Side chain changes in a minibinder for ribosomal protein uS8

The target is small ribosomal subunit protein uS8 from the Parcubacteria group, or possibly one domain of it.

Target sequence: MVGDPIGDMFSRINNAGRAKKSVVAVPYSKIKMEIAKLLEKRGLAGEAARKGKKNRRAIELPLFYDESGSGKITEIKRVSKPSRRIYKGWRELKPVKGGTGLYIISTPFGIIDDKQARKLKVGGEILGEAW

Starting minibinder sequence: MTEREILEEIIAIGMRLGERYRRIVEEYKRGNQDDADTEKMLSAIFKGLLESPEEESDEAERLARLSARLMIILQRKRRARQ

This is the structural model for those sequences.
């Protein structure tokens, strides 16, 4: 049904943030769980949890807000799309928002951020950026 | 380097880099050693490198680079069969 499941995940997170929801749910997949774990590791979201039965599994991702109502995640932007794929080598990665954000990168081994990509000197498909 | 030469170098580095990688390589050797087992080994190696990165040596960096190269080769082979 969804032509871009990762874009759908990003849209759901952005929409939940605008609605000030405490948790966003997205349909489960391994790649989406890896993305959620990356956001958790970087402190942009809470502990990702897999919920539900095998034919209805979802990822529940806690979202956090400051006193002014501003989310810890300002936006997650889709970069590489099915219609136009974007790849970068590790040397081509610039810090997102001066280092406070991250690139979400698909590599042969899974999903990593730009800090990990530079450390291991591997590149990949830029799925998105978050700040 | 050929696919076989890359795999042999990965195995050699894994056997001497540390106990975690030695166990991963030994598990690979106990299996069928086909492309699927190789991909499983490479994924386990990469996970280890991400989880213990700060004091890694030039050999750990080389292991990461070779593992990424071989994984790309194997993924292209898998696509060509489809």
């Amino acid at each position: 049904m969804v032509g871009d499941p990762i874009g759908d995940m990003f849209s759901r997170i952005n929409n939940a943030g605008r609605a000030k929801k405490s948790v966003v749910a997205v349909p489960y997949s391994k790649i989406k769980m890896e993305i959620a774990k990356l956001l958790e590791k970087r402190g942009l979201a809470g502990e990702a949890a897999r919920k539900g039965k095998k034919n209805r599994r979802a990822i529940e991702l806690p979202l956090f807000y400051d006193e002014s109502g501003s989310g810890k995640i300002t936006e997650i932007k889709r970069v590489s799309k099915p219609s136009r794929r974007i790849y970068k080598g590790w040397r081509e990665l610039k810090p997102v928002k001066g280092g406070t954000g991250l690139y979400i990168i698909s590599t042969p081994f899974g999903i990593i951020d730009d800090k990990q990509a530079r450390k291991l000197k591997v590149g990949g498909e830029i799925l998105g950026e978050a700040w | 380097m050929t696919e076989r030469e890359i795999l042999e170098e990965i195995i050699a580095i894994g056997m001497r880099l540390g106990e975690r990688y030695r166990r991963i390589v030994e598990e690979y050797k106990r299996g069928n050693q086909d492309d699927a087992d190789t991909e499983k080994m490479l994924s386990a190696i990469f996970k280890g490198l991400l989880e213990s990165p700060e004091e890694e040596s030039d050999e750990a960096e080389r292991l990461a680079r070779l593992s990424a190269r071989l994984m790309i080769i194997l993924q292209r082979k898998r696509r060509a069969r489809q």

All the structures and binding effects described here are predicted by computation, and none is a laboratory measurement.

How does the L50V variant compare with the starting design in affinity for the target? It is predicted to fall short. Leu50, in the binder's third helix, rests against the target's Gln116 and Leu120, while the valine variant cannot be placed on the target with confidence. Valine is also hydrophobic, but it may be too short to reach these neighbours. The starting design remains the template, meaning the best design so far, on which each new change is made.

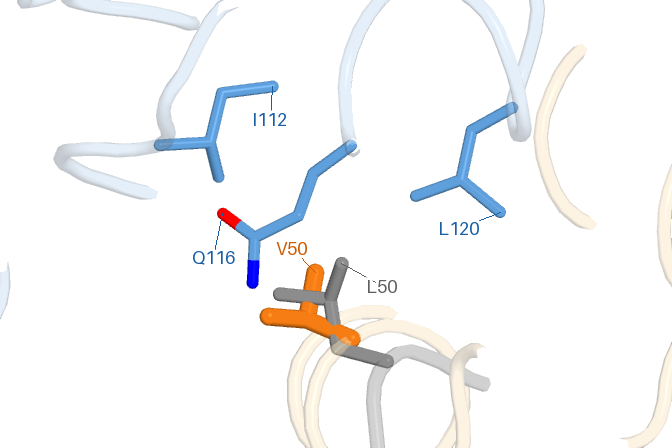
L50V is shown with the old side chain in gray, the new one in orange, and the target's Ile112, Gln116 and Leu120 in blue. Each close-up shows one of several predicted models, with close polar atoms joined by dashes; some don't hold up in repeat predictions, and the text doesn't count them.

How is the thermodynamic favourability of binding affected by L50H? It goes down in the prediction, and again no reliable bound arrangement emerges. Histidine reaches further than valine, but its polar ring is probably a poor partner for the target's Leu120. Together, the two steps suggest that this position needs both reach and a nonpolar surface, so Leu50 stays.

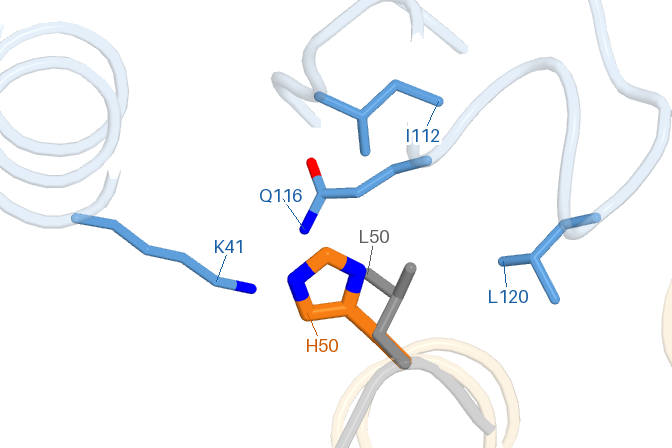
L50H is laid onto the template's pose, beside the target's Lys41, Ile112, Gln116 and Leu120.

Is Q75Y likely to be harmful to binding? Yes, it is predicted to be harmful. Gln75, in the binder's fourth helix, makes a hydrogen bond to the backbone of the target's Pro108. With tyrosine, the binder's placement becomes uncertain. A rigid ring probably cannot put its hydroxyl where the flexible glutamine puts its amide, and the template keeps Gln75.

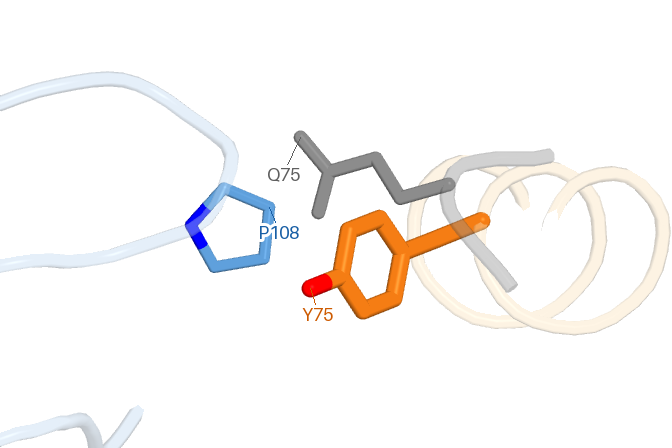
Q75Y is shown next to the target's Pro108.

Does L42S make this a weaker binder? Yes, the modelled binding is weaker. Leu42, in the binder's third helix, lies against the ring of the target's Phe109, a loop residue. Serine is small and polar, so it presumably leaves that ring less covered, although the variant gives no dependable complex to inspect. Leucine is retained.

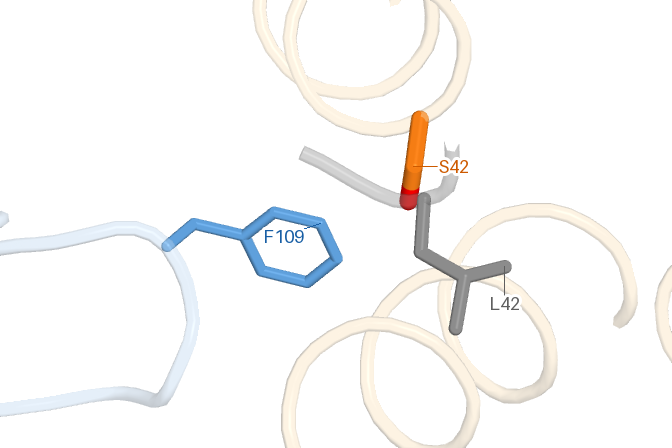
L42S is shown beside the target's Phe109.

How does S43V measure up against the template? Its predicted affinity matches closely. Serine and valine alike only graze the target's Phe109 from the third helix, so the added hydrophobic surface seems to find little use. The binder's neighbouring Leu42 loses its contact with Phe109, with no evident net cost. The change is not carried forward.

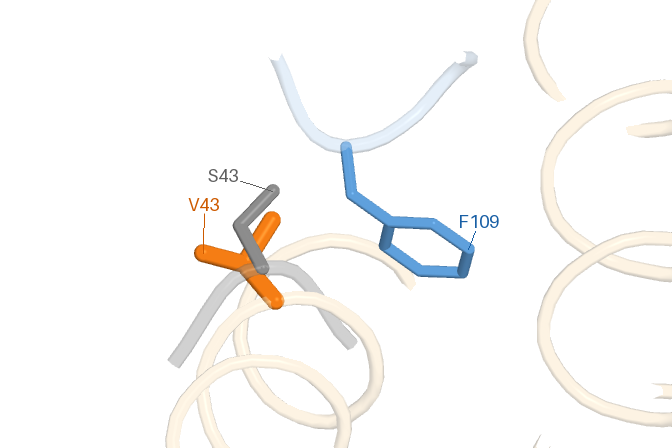
S43V is shown near the target's Phe109.

What does L42F do to the favourability of binding? The computed favourability drops. An aromatic ring might seem a natural partner for the target's Phe109, yet the leucine contact gives way to a complex with no well-defined arrangement. Since serine also does worse, binder position 42 appears to need leucine's size and shape as well as its hydrophobicity. The template is unchanged.

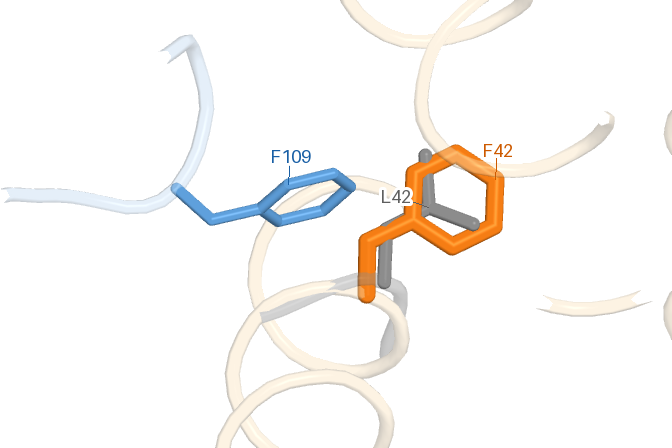
L42F is overlaid on the template's pose, with the target's Phe109.

Is F46E likely to harm binding? Yes, and the predicted harm is large. From the third helix, the binder's Phe46 nestles among the target's Phe109, Leu120 and Val122. Glutamate would bring a negative charge into this nonpolar patch, where little could repay the cost of shedding its water. That may be why no trustworthy complex is found, and Phe46 stays.

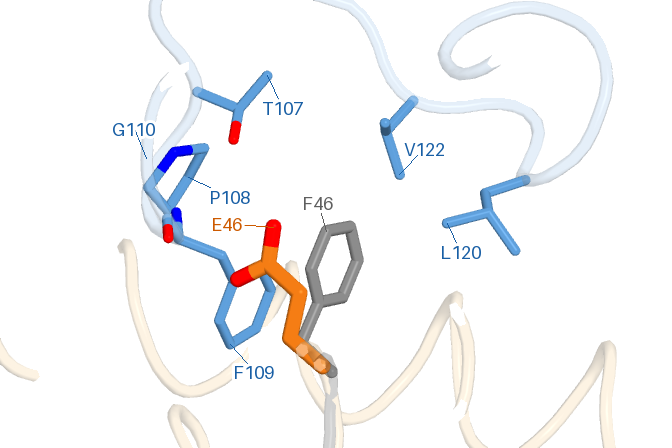
F46E is laid onto the template's pose, among target residues that include Phe109, Leu120 and Val122.

Does A64Y weaken the binder's hold on the target? Yes, binding is predicted to be far weaker. Ala64, in the binder's fourth helix, only brushes the target's Leu120, and the tyrosine variant has no clear bound position. A light contact need not mean spare room: the gap here is probably too narrow for a large ring. Alanine is kept.

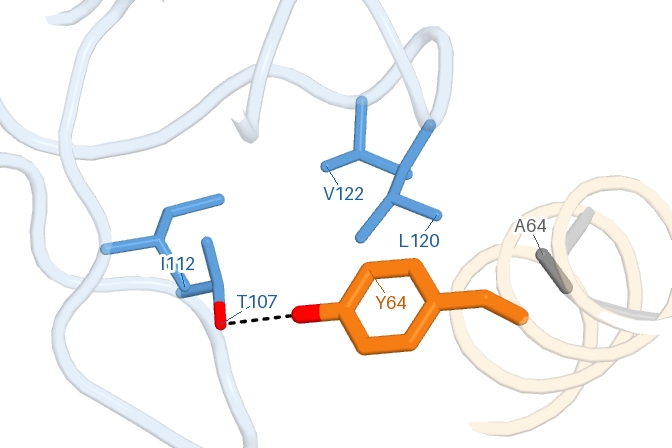
A64Y is shown with the target's Thr107, Ile112, Leu120 and Val122.

How does the affinity of F46L compare with that of the template? It falls short in the prediction. Leucine preserves the hydrophobic character of the binder's Phe46, and the setback is smaller than with glutamate, but the binder's placement is still unresolved. The broad ring probably spans the target's Phe109, Leu120 and Val122 in a way that leucine cannot, so it remains in the template.

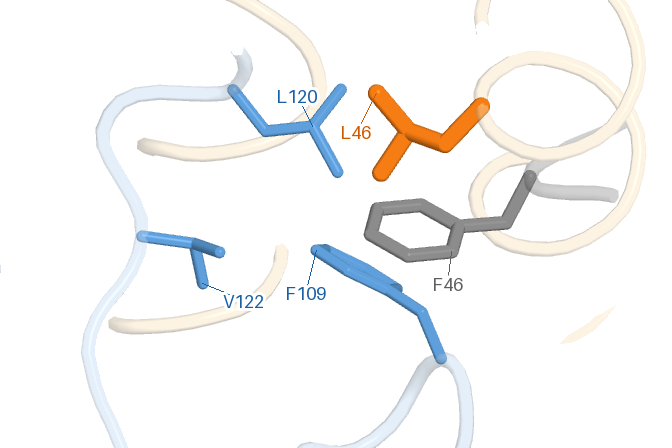
F46L is shown facing the target's Phe109, Leu120 and Val122.

How does the favourability of binding respond to E61V? It is predicted to rise greatly. Glu61, in the binder's fourth helix, lies against the target's Lys121 and forms a salt bridge with it. Valine gives up the charge pairing but keeps the packing, and the binder's Arg65 gains a hydrogen bond to the backbone of Lys121.

An exposed salt bridge often contributes little, because water already serves both charges well. Valine may suit the hydrocarbon stem of the lysine better, and the new backbone bond may add to the gain. The E61V variant becomes the template.

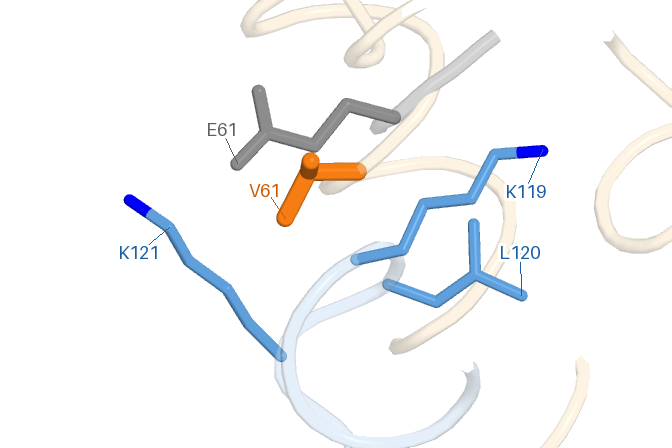
E61V is shown beside the target's Lys119, Leu120 and Lys121.

With Val61 now in place, is L42F likely to be harmful? Yes, the prediction is far worse than for the new template. The binder's Leu42 still leans on the target's Phe109, and phenylalanine again leaves the complex poorly defined. The improvement at position 61 does not appear to make a ring any easier to accommodate here, so Leu42 stays.

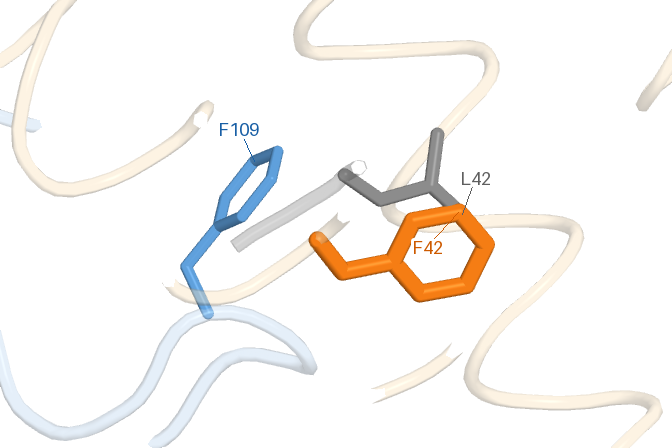
L42F, made on the Val61 template, is shown with the target's Phe109.

Does E56W make for a weaker binder? Yes, a much weaker one by prediction. Glu56, in a binder loop, touches the target's Lys119, whereas tryptophan spreads over Gln116, Lys119 and Leu120. The binder's Val61 also gains a contact with Leu120. The losses come in the third helix, where the binder's Phe46 parts from the target's Val122, and its Leu49 loses both a backbone hydrogen bond to Lys119 and its contact with Leu120.

The bulky ring seems to win its contacts at the expense of more useful ones, and it also removes a negative charge beside a lysine. The template keeps Glu56.

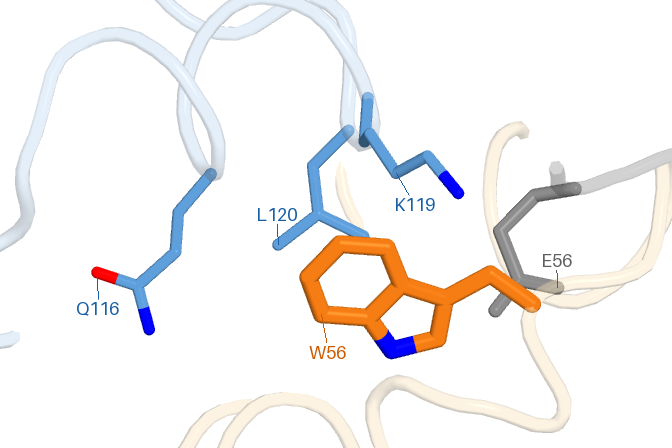
E56W is shown against the target's Gln116, Lys119 and Leu120.

How does R65Q compare with the template in affinity? It is predicted to outperform it. From the fourth helix, both arginine and glutamine hydrogen bond to the backbone of the target's Lys121, so the contacts do not explain the gain. Perhaps it helps to make that bond with a shorter side chain that brings no positive charge near the lysine. The template now carries E61V+R65Q.

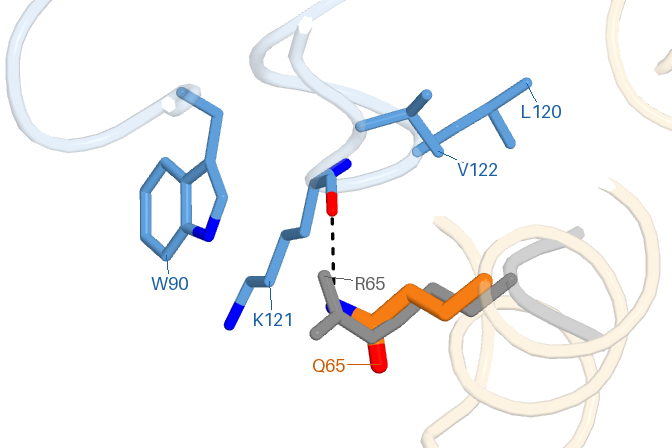
R65Q is shown with the target's Trp90, Leu120, Lys121 and Val122.

How is the favourability of binding affected by S43A? It is essentially unaffected in the model. Alanine, like serine, makes only glancing contact with the target's Phe109. As valine also makes little difference, binder position 43 looks like an edge site that tolerates several small residues. Serine is left in place.

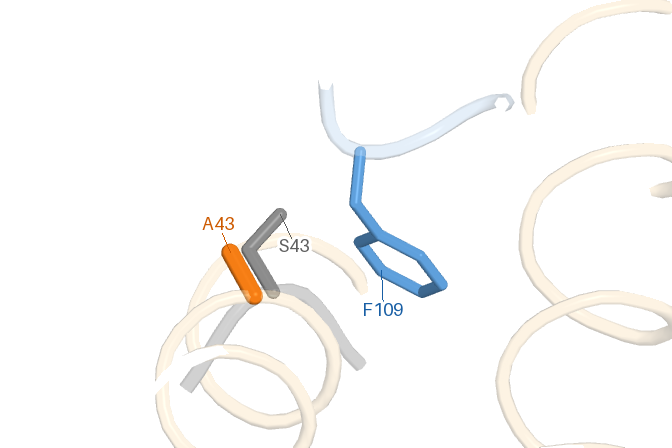
S43A is shown close to the target's Phe109.

Is K29Y likely to hurt binding? No, it is predicted to be about neutral. Position 29 lies in the binder's second helix, where neither lysine nor tyrosine makes lasting contact with the target. Even a marked change in chemistry can matter little away from the interface. The template keeps Lys29.

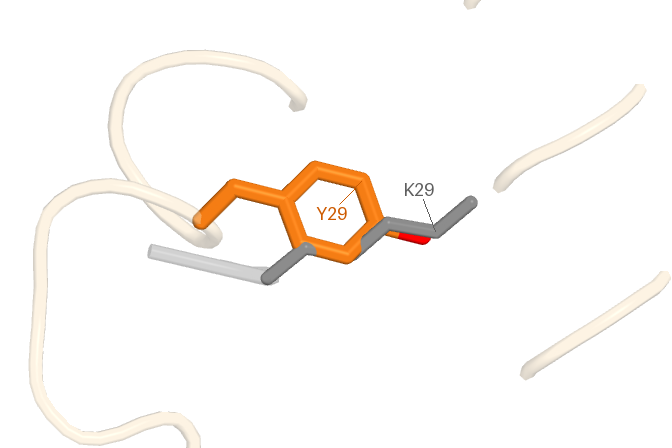
K29Y is shown with no target residue near enough to be drawn.

Does Q65W leave the binder weaker? Yes, its computed binding is far weaker. The binder's Gln65 bonds to the backbone of the target's Lys121, while tryptophan makes no consistent contact with the target at all. Arginine and glutamine can both supply this bond, which suggests that a polar group on a flexible arm matters more here than surface area. Gln65 is retained.

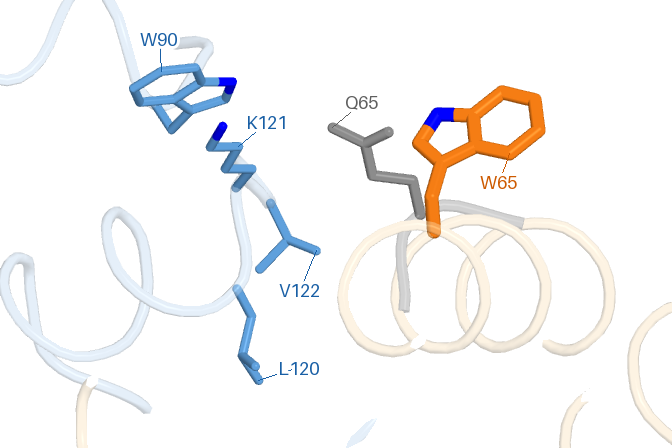
Q65W is shown near the target's Trp90, Leu120, Lys121 and Val122.

Where does S67Y stand relative to the template? Its predicted affinity falls far short. Ser67, in the binder's fourth helix, sits directly against the target's Phe109, and with tyrosine the binder cannot be reliably positioned. If a residue as small as serine already reaches the target, a large ring probably collides with it. Serine stays.

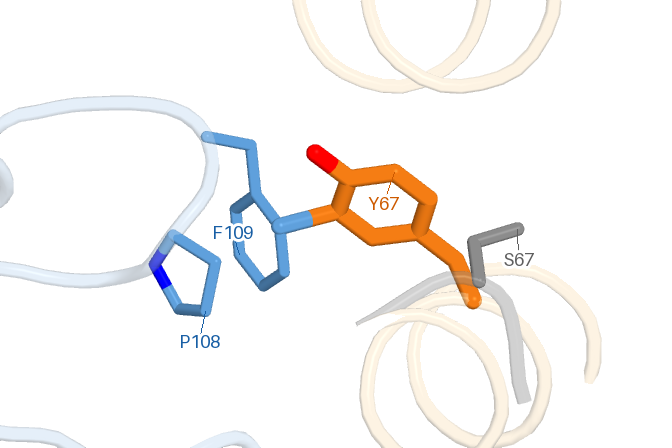
S67Y is shown beside the target's Pro108 and Phe109.

What happens to the favourability of binding with A68V? It goes up in the prediction. Ala68, in the binder's fourth helix, scarcely reaches the target's Pro108 and Phe109. Valine settles against both and against Val122, while the binder's Val61 gains contact with the target's Leu120. Two extra methyl groups seem enough to fill a small nonpolar gap without crowding it. The template becomes E61V+R65Q+A68V.

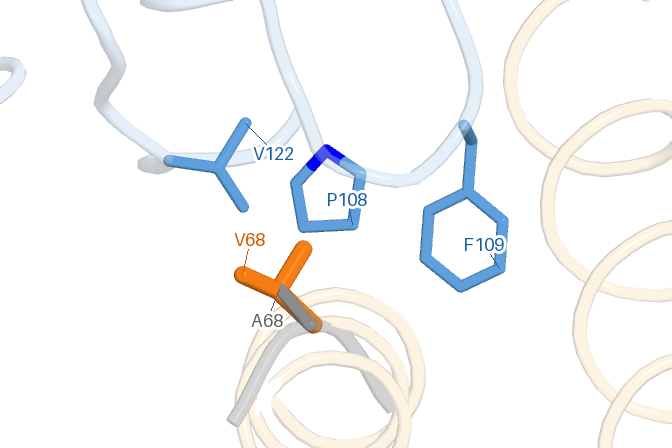
A68V is shown with the target's Pro108, Phe109 and Val122.

Is F46I likely to be harmful to binding? Yes, the expected loss is large. In this template the binder's Phe46 touches the target's Phe109 and Leu120, but isoleucine holds on to Phe109 alone. The binder's Glu56 and Val61 also lose touch with Leu120. Taken with glutamate and leucine, this suggests that the ring is needed to bridge the hydrophobic patch, and Phe46 is kept.

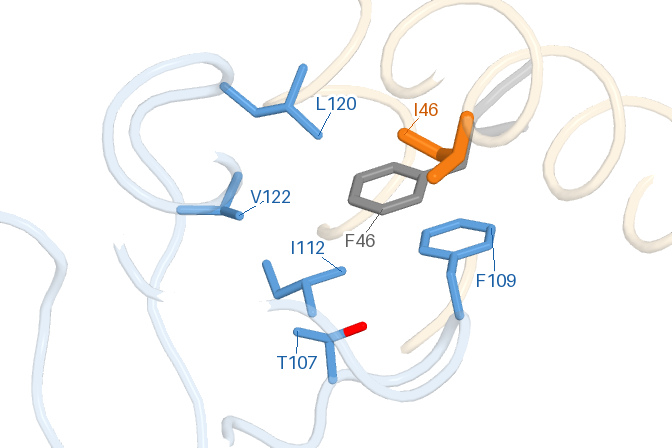
F46I is shown among the target's Thr107, Phe109, Ile112, Leu120 and Val122.

The best design of the series is E61V+R65Q+A68V. It is predicted to bind far better than the starting design, and its interface is modelled with confidence.

Final sequence: MTEREILEEIIAIGMRLGERYRRIVEEYKRGNQDDADTEKMLSAIFKGLLESPEEESDEAVRLAQLSVRLMIILQRKRRARQ

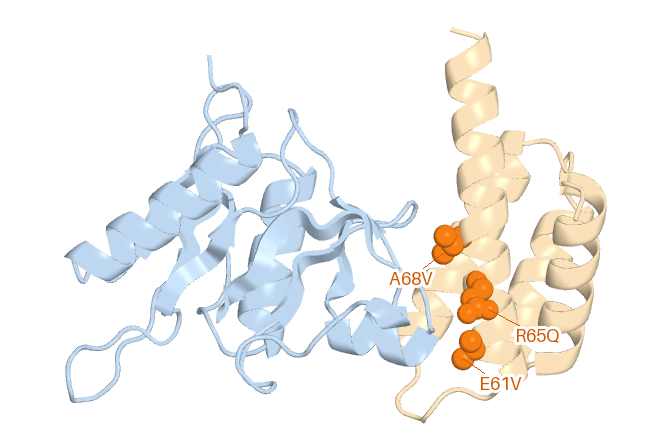
The whole final complex is shown with the target in pale blue, the binder in pale orange, and the side chains changed by E61V+R65Q+A68V as orange spheres.

What, then, does this target want from a binder? The predictions favour closely fitted nonpolar side chains around its Pro108, Phe109, Leu120 and Val122. On the binder's third helix, that means phenylalanine at 46 to span Phe109 and Leu120, leucine at 42 against Phe109, and leucine at 50 against Ile112, Gln116 and Leu120. On the fourth helix, it means valine at 61 against Leu120 and Lys121, and valine at 68 against Pro108, Phe109 and Val122. The binder's Leu49, Met71 and Ile72 add to the modelled packing, though no step tests them.

Around this core, the predictions favour glutamines at binder positions 65 and 75, which hydrogen bond to the target's backbone at Lys121 and Pro108 respectively. In the final model, the target's Lys119 is held by a salt bridge from the binder's Glu56 and by backbone hydrogen bonds from its Leu49 and Ser52. Binder positions 29 and 43 appear indifferent to the changes tried.

The predictions disfavour polar or smaller replacements for the binder's Leu42, Phe46 and Leu50, and new aromatic rings at 42, 56, 64, 65, 67 and 75. Ala64 and Ser67 in particular seem best left small. Where added bulk helps predicted binding, at position 68, it is only the modest increase from alanine to valine.